The binder covers a surface of exposed β-strands with neighbouring loops and helix, where hydrophobic side chains lie among several lysines. This surface belongs to an IrrE N-terminal-like domain-containing protein from a viral metagenome.

Target sequence: MIKKTKKWDIRCPKKLKEMFPKEERRGYYYKVNNNTALKIVKILSKEYGIKPPKIAKIERNIGANAMYDFNTKTIFLYSRNHMKSVFHEFYHHLDNMTNRKYDSDDRSGGDTSLAWQFADLMWEKFTEK

Starting 74-residue minibinder: MLTPDEIEDLEDAKALVELTKKMINDPKVDYLKITLPDPENSTKYIIPSLAPYIKSVRQTDDGVEIVYKPYPNQ

Modelled complex:
């Protein structure tokens, strides 16, 4: 059972679904490039009423994973990433922009499990219909 | 006088410079490549304090690509 966060009604914006053919949304594993990731986070940011994060692709000889840096408000993508990873890092940005100090009800800023729950729920809605 | 958005952008750019320096100065790193799809963000990485580390800057399909190399013995 996928738990929704108390603060966020998970809705996949229509504009996000319009970027992708319906058959690609269902049953397919999605990798996105930098430009697509930028479009995704801009659409999501408008939906949630926040300033969009920066997107940067990072490559090094020692490897890297997707990450969100709180201070630079930047989502770093290692290479082509699964769209769910973009949703995951966007959750960290959403939390950073709205819940910085945490009230007692939401400790989700750094909580990886809540970021994955957001990503899973958003992916479910993205792949519906 | 700077607007609140301009102040935030300046602070973000300063943090980005410091993060980039940390990544370059990791002794296991031979190169660092950062690609920025938003042109408004790319100018924040091309500043004098990072210039000695920049090997190349070019346009790509994914955005502005900046390659940094370690510069340990300046």
């Amino acid at each position: 059972m996928i738990k929704k966060t108390k603060k966020w009604d998970i809705r996949c914006p229509k504009k996000l679904k319009e970027m992708f053919p319906k058959e690609e949304r269902r049953g397919y594993y999605y990798k996105v490039n930098n430009n697509t990731a930028l479009k995704i986070v801009k659409i999501l940011s408008k939906e949630y009423g926040i300033k969009p994060p920066k997107i940067a692709k990072i490559e090094r000889n020692i490897g890297a994973n997707a990450m969100y840096d709180f201070n630079t408000k930047t989502i770093f993508l290692y290479s082509r990433n699964h769209m769910k990873s973009v949703f995951h890092e966007f959750y960290h940005h959403l939390d950073n922009m709205t819940n910085r100090k945490y009230d007692s009800d939401d400790r989700s800023g750094g909580d990886t499990s809540l970021a994955w729950q957001f990503a899973d729920l958003m992916w479910e809605k993205f792949t519906e219909k | 006088m700077l607007t609140p958005d301009e102040i935030e952008d300046l602070e973000d750019a300063k943090a980005l410079v410091e993060l980039t320096k940390k990544m370059i100065n990791d002794p296991k790193v031979d190169y660092l490549k950062i690609t920025l799809p938003d042109p408004e963000n790319s100018t924040k990485y091309i500043i004098p304090s990072l210039a000695p580390y920049i090997k190349s800057v070019r346009q790509t399909d994914d955005g502005v690509e900046i390659v940094y190399k370690p510069y340990p013995n300046q």

The binder's first helix sets acidic residues against target K51, K54 and K73, while its first strand pairs with the backbone of target K57 and E59. All structures and outcomes here are computed predictions, not laboratory measurements. Each variant mutates the baseline, meaning the best binder so far.

## Variant 1

Problem: Is the predicted effect of L32P with K33Y on affinity positive, negative, or null?

Solution: Strongly negative. In the baseline's first strand, L32 rests on target I58 and R60, and K33 hydrogen-bonds to the backbone of target E59. The variant has no reliable placement, perhaps because proline disrupts strand pairing.

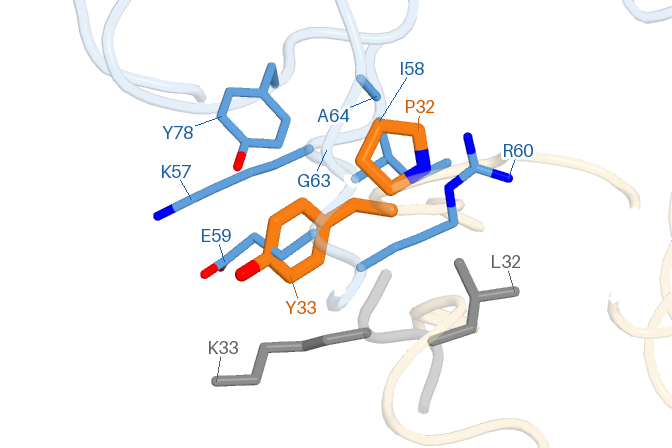
L32P and K33Y overlaid on the baseline pose near target I58, E59 and R60, with old side chains gray, new ones orange and target residues blue. The close-ups each come from a single predicted structure, whose polar contacts are dashed; a bond that most other predictions lack is treated as absent in the text.

## Variant 2

Problem: How would L36M with D62S change the modelled interaction?

Solution: It would weaken greatly. Binder strand residue L36 originally touches target A56, while binder D62 forms a salt bridge with target K57. Serine cannot supply that charge, which may help explain why no dependable complex emerges.

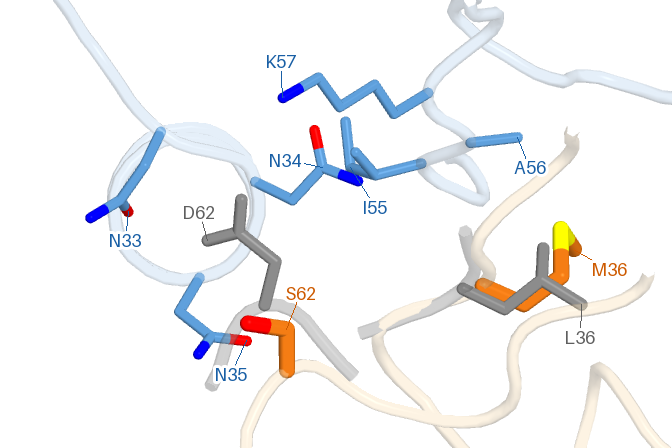
L36M and D62S near target N34, A56 and K57.

## Variant 3

Problem: If L32G and D62N were made, would predicted binding suffer?

Solution: Yes, severely, and the binder's position becomes uncertain. Glycine removes the side chain covering target I58, and asparagine neutralizes the partner of target K57. Either loss could be responsible.

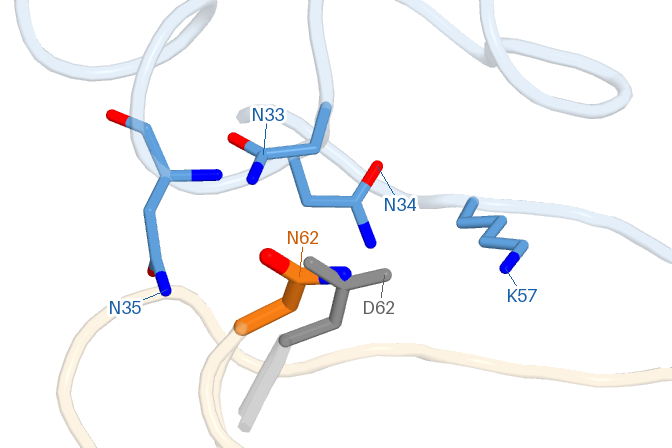
D62N overlaid on the baseline pose near target N34 and K57.

## Variant 4

Problem: Is predicted binding preserved with I34G and D62W?

Solution: No, it falls sharply, leaving no trustworthy arrangement. Binder I34 only grazes target A56 and K57, so glycine may act by loosening the strand. Tryptophan meanwhile puts uncharged bulk where the salt bridge to target K57 sits.

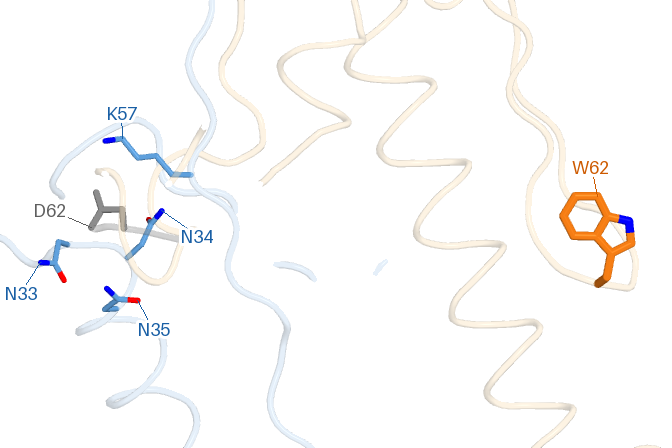
D62W overlaid on the baseline pose near target N34 and K57.

## Variant 5

Problem: Is L16H with V29A expected to be enhancing, neutral, or detrimental for affinity?

Solution: Highly detrimental. Binder L16, in the first helix, meets target T72, and binder loop residue V29 meets target I62. A more polar histidine and a smaller alanine plausibly erode this packing, though the new contacts cannot be assigned.

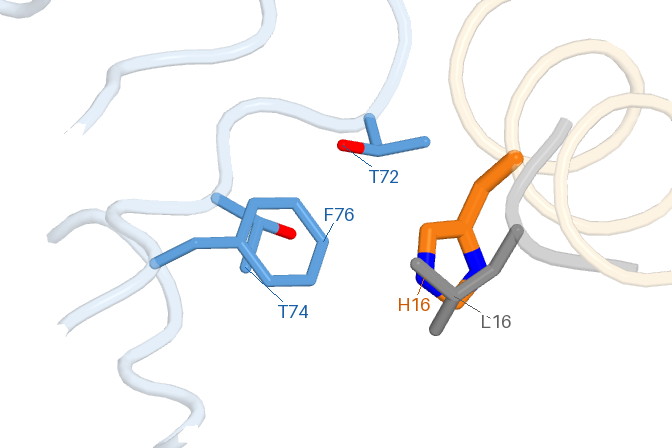
L16H overlaid on the baseline pose near target T72, T74 and F76.

## Variant 6

Problem: Do L36P and P37L have a positive, negative, or null effect on computed affinity?

Solution: Positive, and this becomes the baseline. At the end of the binder's strand, P36 touches target A56 more lightly than leucine does. Binder L37 lies against target N34, I55 and A56 and adds a backbone hydrogen bond with I55.

Leucine has the backbone NH that proline lacks, so longer strand pairing may explain the gain. It comes despite losing a salt bridge to target K51 and hydrogen bonds to target N34 and N35.

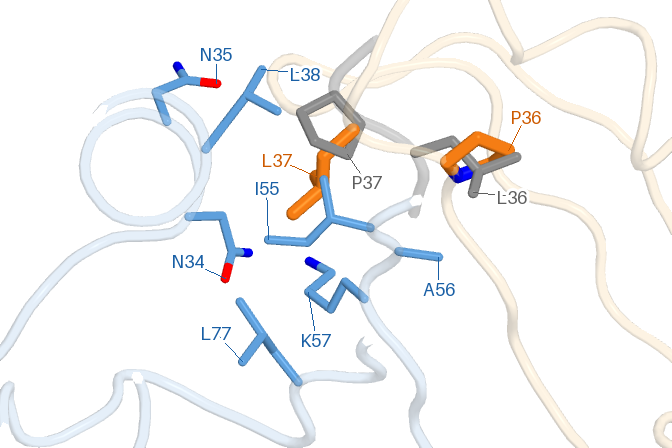
L36P and P37L near target N34, I55 and A56.

## Variant 7

Problem: What would Y31H and P36D do to the predicted interaction?

Solution: They would weaken it substantially, with no clear docking. Histidine shrinks the binder's loop ring that leans on target R60 and N61. Binder P36 makes little contact, so replacing it may instead cost backbone rigidity.

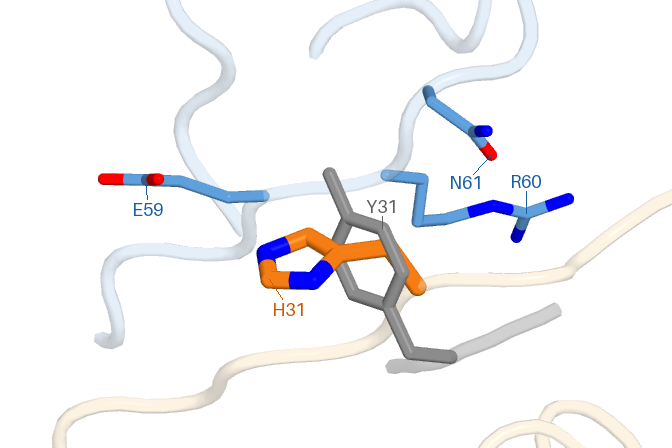
Y31H near target E59, R60 and N61.

## Variant 8

Problem: Would modelled binding suffer under D26L and L32F?

Solution: Yes, heavily. Binder loop residue D26 only brushes target I62, whereas binder L32 sits against target I58 and R60. The variant cannot be placed reliably. Phenylalanine may be too bulky here, although losing the loop's aspartate could also matter.

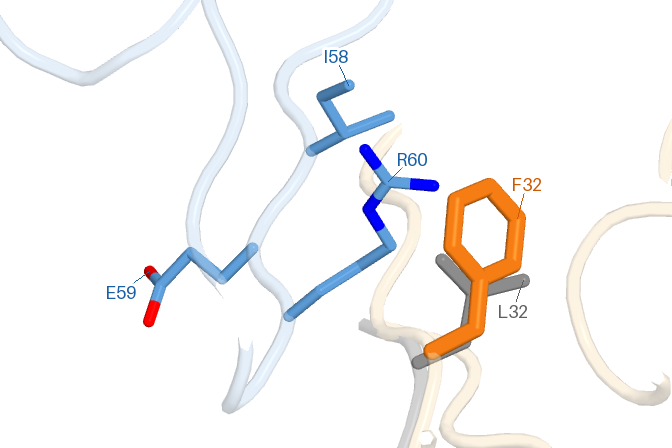
L32F near target I58, E59 and R60.

## Variant 9

Problem: Does predicted binding hold up with L16S and M23V?

Solution: No, it drops steeply, and the complex is poorly defined. In the baseline, these helix positions reach target T72 and I58 respectively. Both replacements are shorter and less suited to helices, so packing and folding may both suffer.

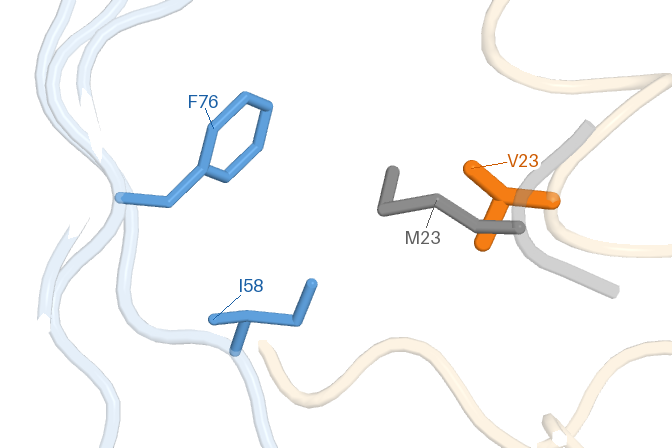
M23V overlaid on the baseline pose near target I58 and F76.

## Variant 10

Problem: How would you classify L16N with K44R for predicted affinity: enhancing, neutral, or detrimental?

Solution: Strongly detrimental. Binder N16 still touches target T72, but is polar. In the second helix, R44 brings positive charge close to target K54, which the original lysine hardly reaches. The binder shifts and its T35 loses packing against target K57, possibly reflecting both repulsion and poorer hydrophobic contact.

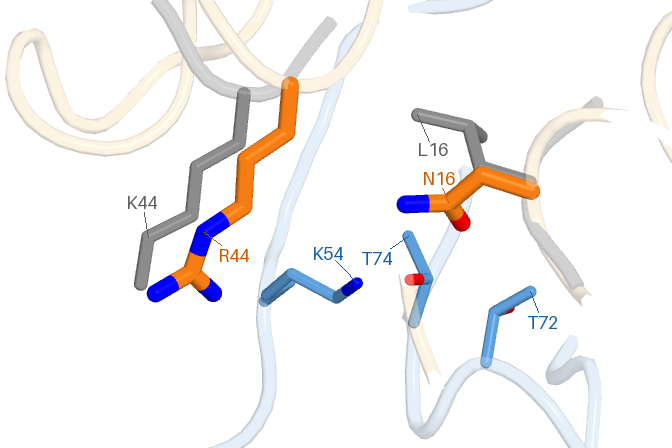
L16N and K44R near target K54, T72 and T74.

## Variant 11

Problem: Is the expected effect of A15V with Y31F on affinity positive, negative, or null?

Solution: Very negative, with no credible bound arrangement. Binder helix residue A15 fits against target N71 and T72, where valine may crowd. Phenylalanine removes the tyrosine hydroxyl from the ring beside target R60 and N61. The contacts do not reveal which matters.

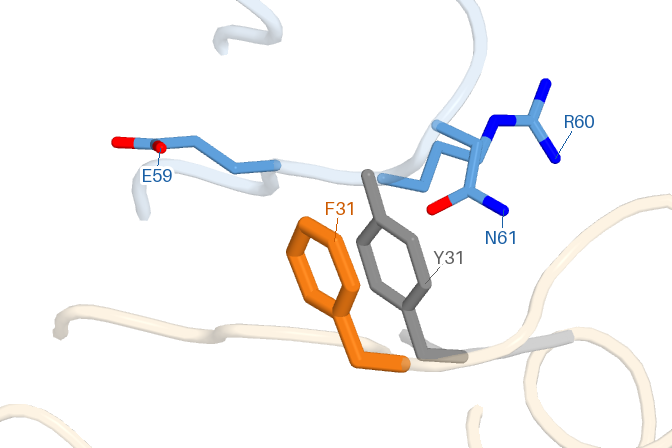
Y31F near target E59, R60 and N61.

## Variant 12

Problem: How would I34V and Y45V alter the computed interaction?

Solution: They would weaken it greatly. Binder I34 skims the target strand, and Y45, in the binder's second helix, touches target A56. The variant's placement is unresolved, but smaller side chains might undermine the binder's own packing.

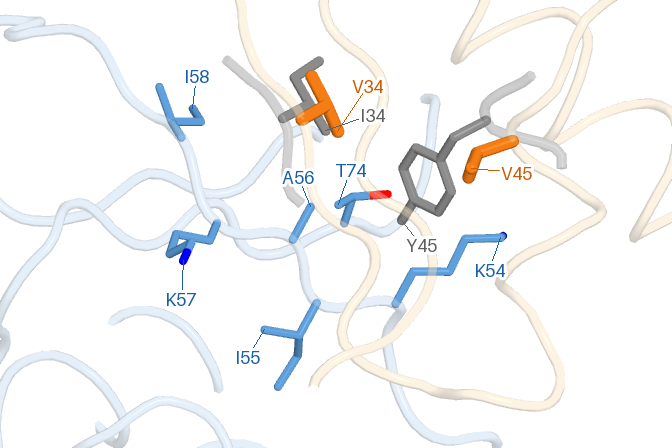
I34V and Y45V near target A56, K57 and I58.

## Variant 13

Problem: If Y31R and L37Q were introduced, would predicted binding suffer?

Solution: Yes, badly, and no convincing complex remains. Arginine could be repelled by target R60, which the tyrosine lies against. Glutamine puts a polar group where leucine meets the hydrophobic target residues I55 and A56.

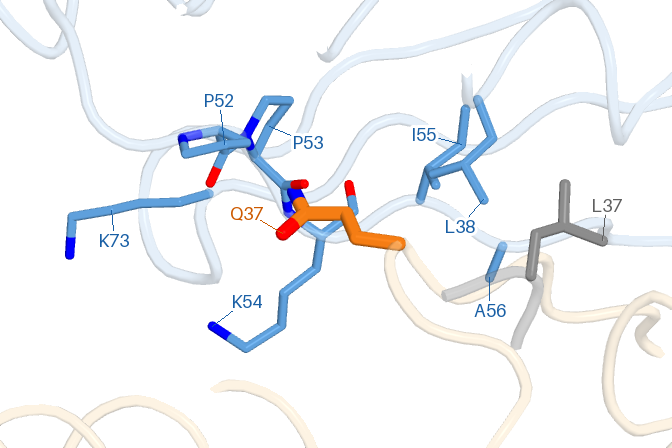
L37Q overlaid on the baseline pose near target L38, I55 and A56.

## Variant 14

Problem: Is modelled binding preserved with V29I and D30K?

Solution: Preserved and greatly improved, making this the baseline. In the loop before the binder's strand, I29 keeps its contact with target I62 and also reaches R60. Binder K30 loses one of aspartate's hydrogen bonds to target N61 but keeps the backbone one, and binder Y31 gains contact with target E59. Broader packing may help, though neither mutation is tested alone.

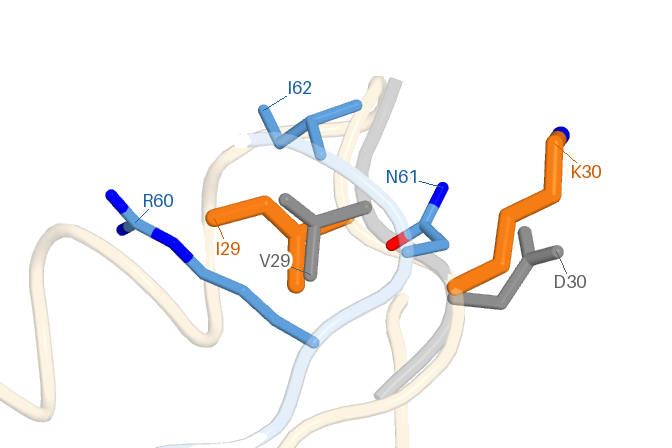
V29I and D30K near target R60, N61 and I62.

## Variant 15

Problem: Is I29V with D38F enhancing, neutral, or detrimental for predicted affinity?

Solution: Enhancing, and both mutations join the baseline. Restoring valine gives up its position's contact with target R60, so that contact appears dispensable. Binder loop residue D38 scarcely meets the target, whereas F38 lies against target K54 and T74. Its ring plausibly suits the lysine's hydrocarbon stem and the threonine's methyl group. Elsewhere, binder D62 gains a hydrogen bond to the backbone of target N35.

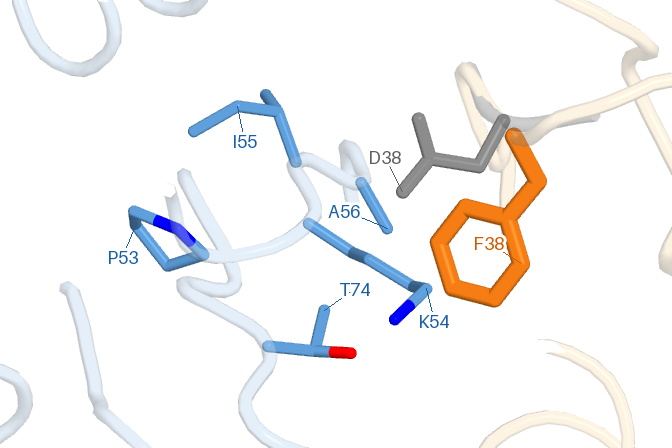
D38F near target K54, I55 and T74.

## Variant 16

Problem: Would L16V with V29P have a positive, negative, or null effect on modelled affinity?

Solution: Strongly negative, with the docking left uncertain. Binder L16 now rests on target F76, which valine may not reach. Proline could distort the binder loop that meets target I62.

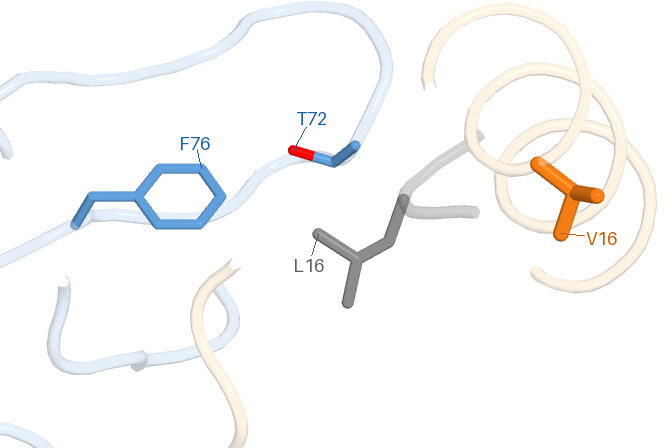
L16V overlaid on the baseline pose near target T72 and F76.

## Variant 17

Problem: How would L37V and F38H change the predicted interaction?

Solution: They would weaken it sharply. Binder V37 keeps the backbone bond to target I55, but binder H38 contacts target L38 instead of K54 and T74. Binder L32 also loses contact with target R60. The backbone bond alone seems insufficient without the surrounding side-chain fit.

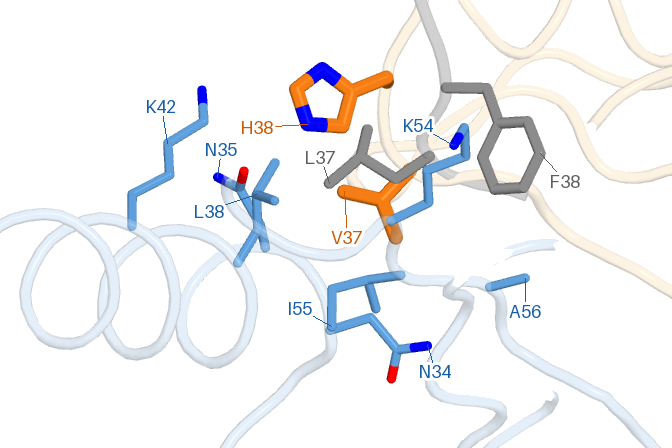
L37V and F38H near target L38, K54 and I55.

## Variant 18

Problem: Would computed binding suffer with L32K and F38N?

Solution: Yes, greatly, and the binder finds no dependable position. Lysine brings charge to the hydrophobic contact with target I58, beside the positive target R60. Asparagine removes the ring covering target K54 and T74. Both may contribute.

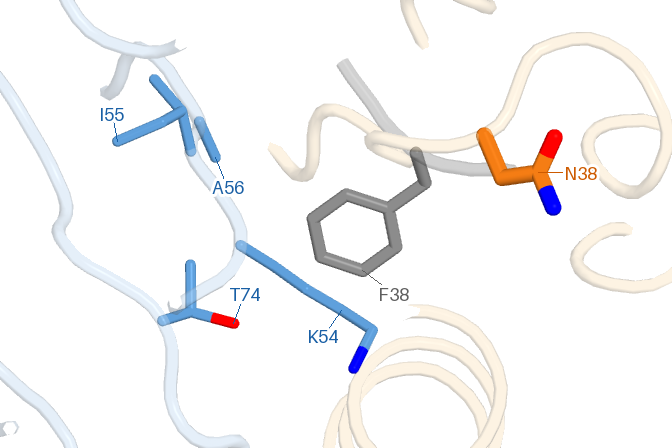
F38N overlaid on the baseline pose near target K54 and T74.

## What the predictions favor

The best design is variant 15, predicted to bind far better than the start. It carries D30K, L36P, P37L and D38F.

Final sequence: MLTPDEIEDLEDAKALVELTKKMINDPKVKYLKITPLFPENSTKYIIPSLAPYIKSVRQTDDGVEIVYKPYPNQ

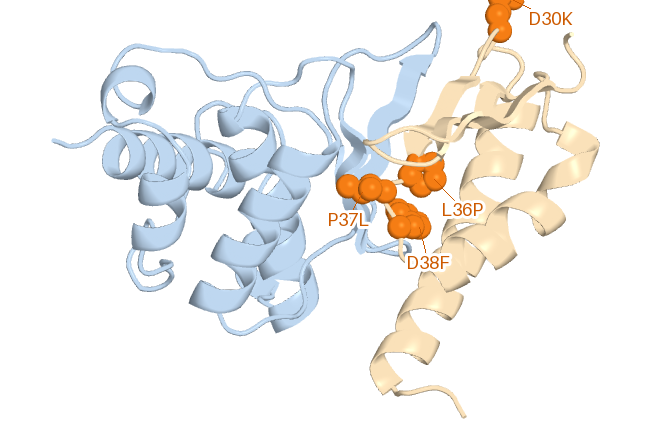
The final complex, with the target pale blue, the binder pale orange and side chains that differ from the start as orange spheres.

The predictions favor a binder whose backbone at positions 33, 35 and 37 pairs with target E59, K57 and I55. Around that pairing, they favor well-fitted nonpolar or aromatic side chains: binder L32 and M23 on target I58, L16 and L19 on target F76, V29 on target I62, Y31 on target R60, L37 on target L38, and F38 on target K54 and T74. Acidic helix residues complement target K51, K54 and K73, while binder D62 hydrogen-bonds to target N34 and N35.

Because the mutations come in pairs, individual preferences remain inferences. Still, the predictions argue against shrinking binder L16 or L37, making either polar, replacing binder Y31, L32, F38 or D62, and bringing positive charge close to target K54.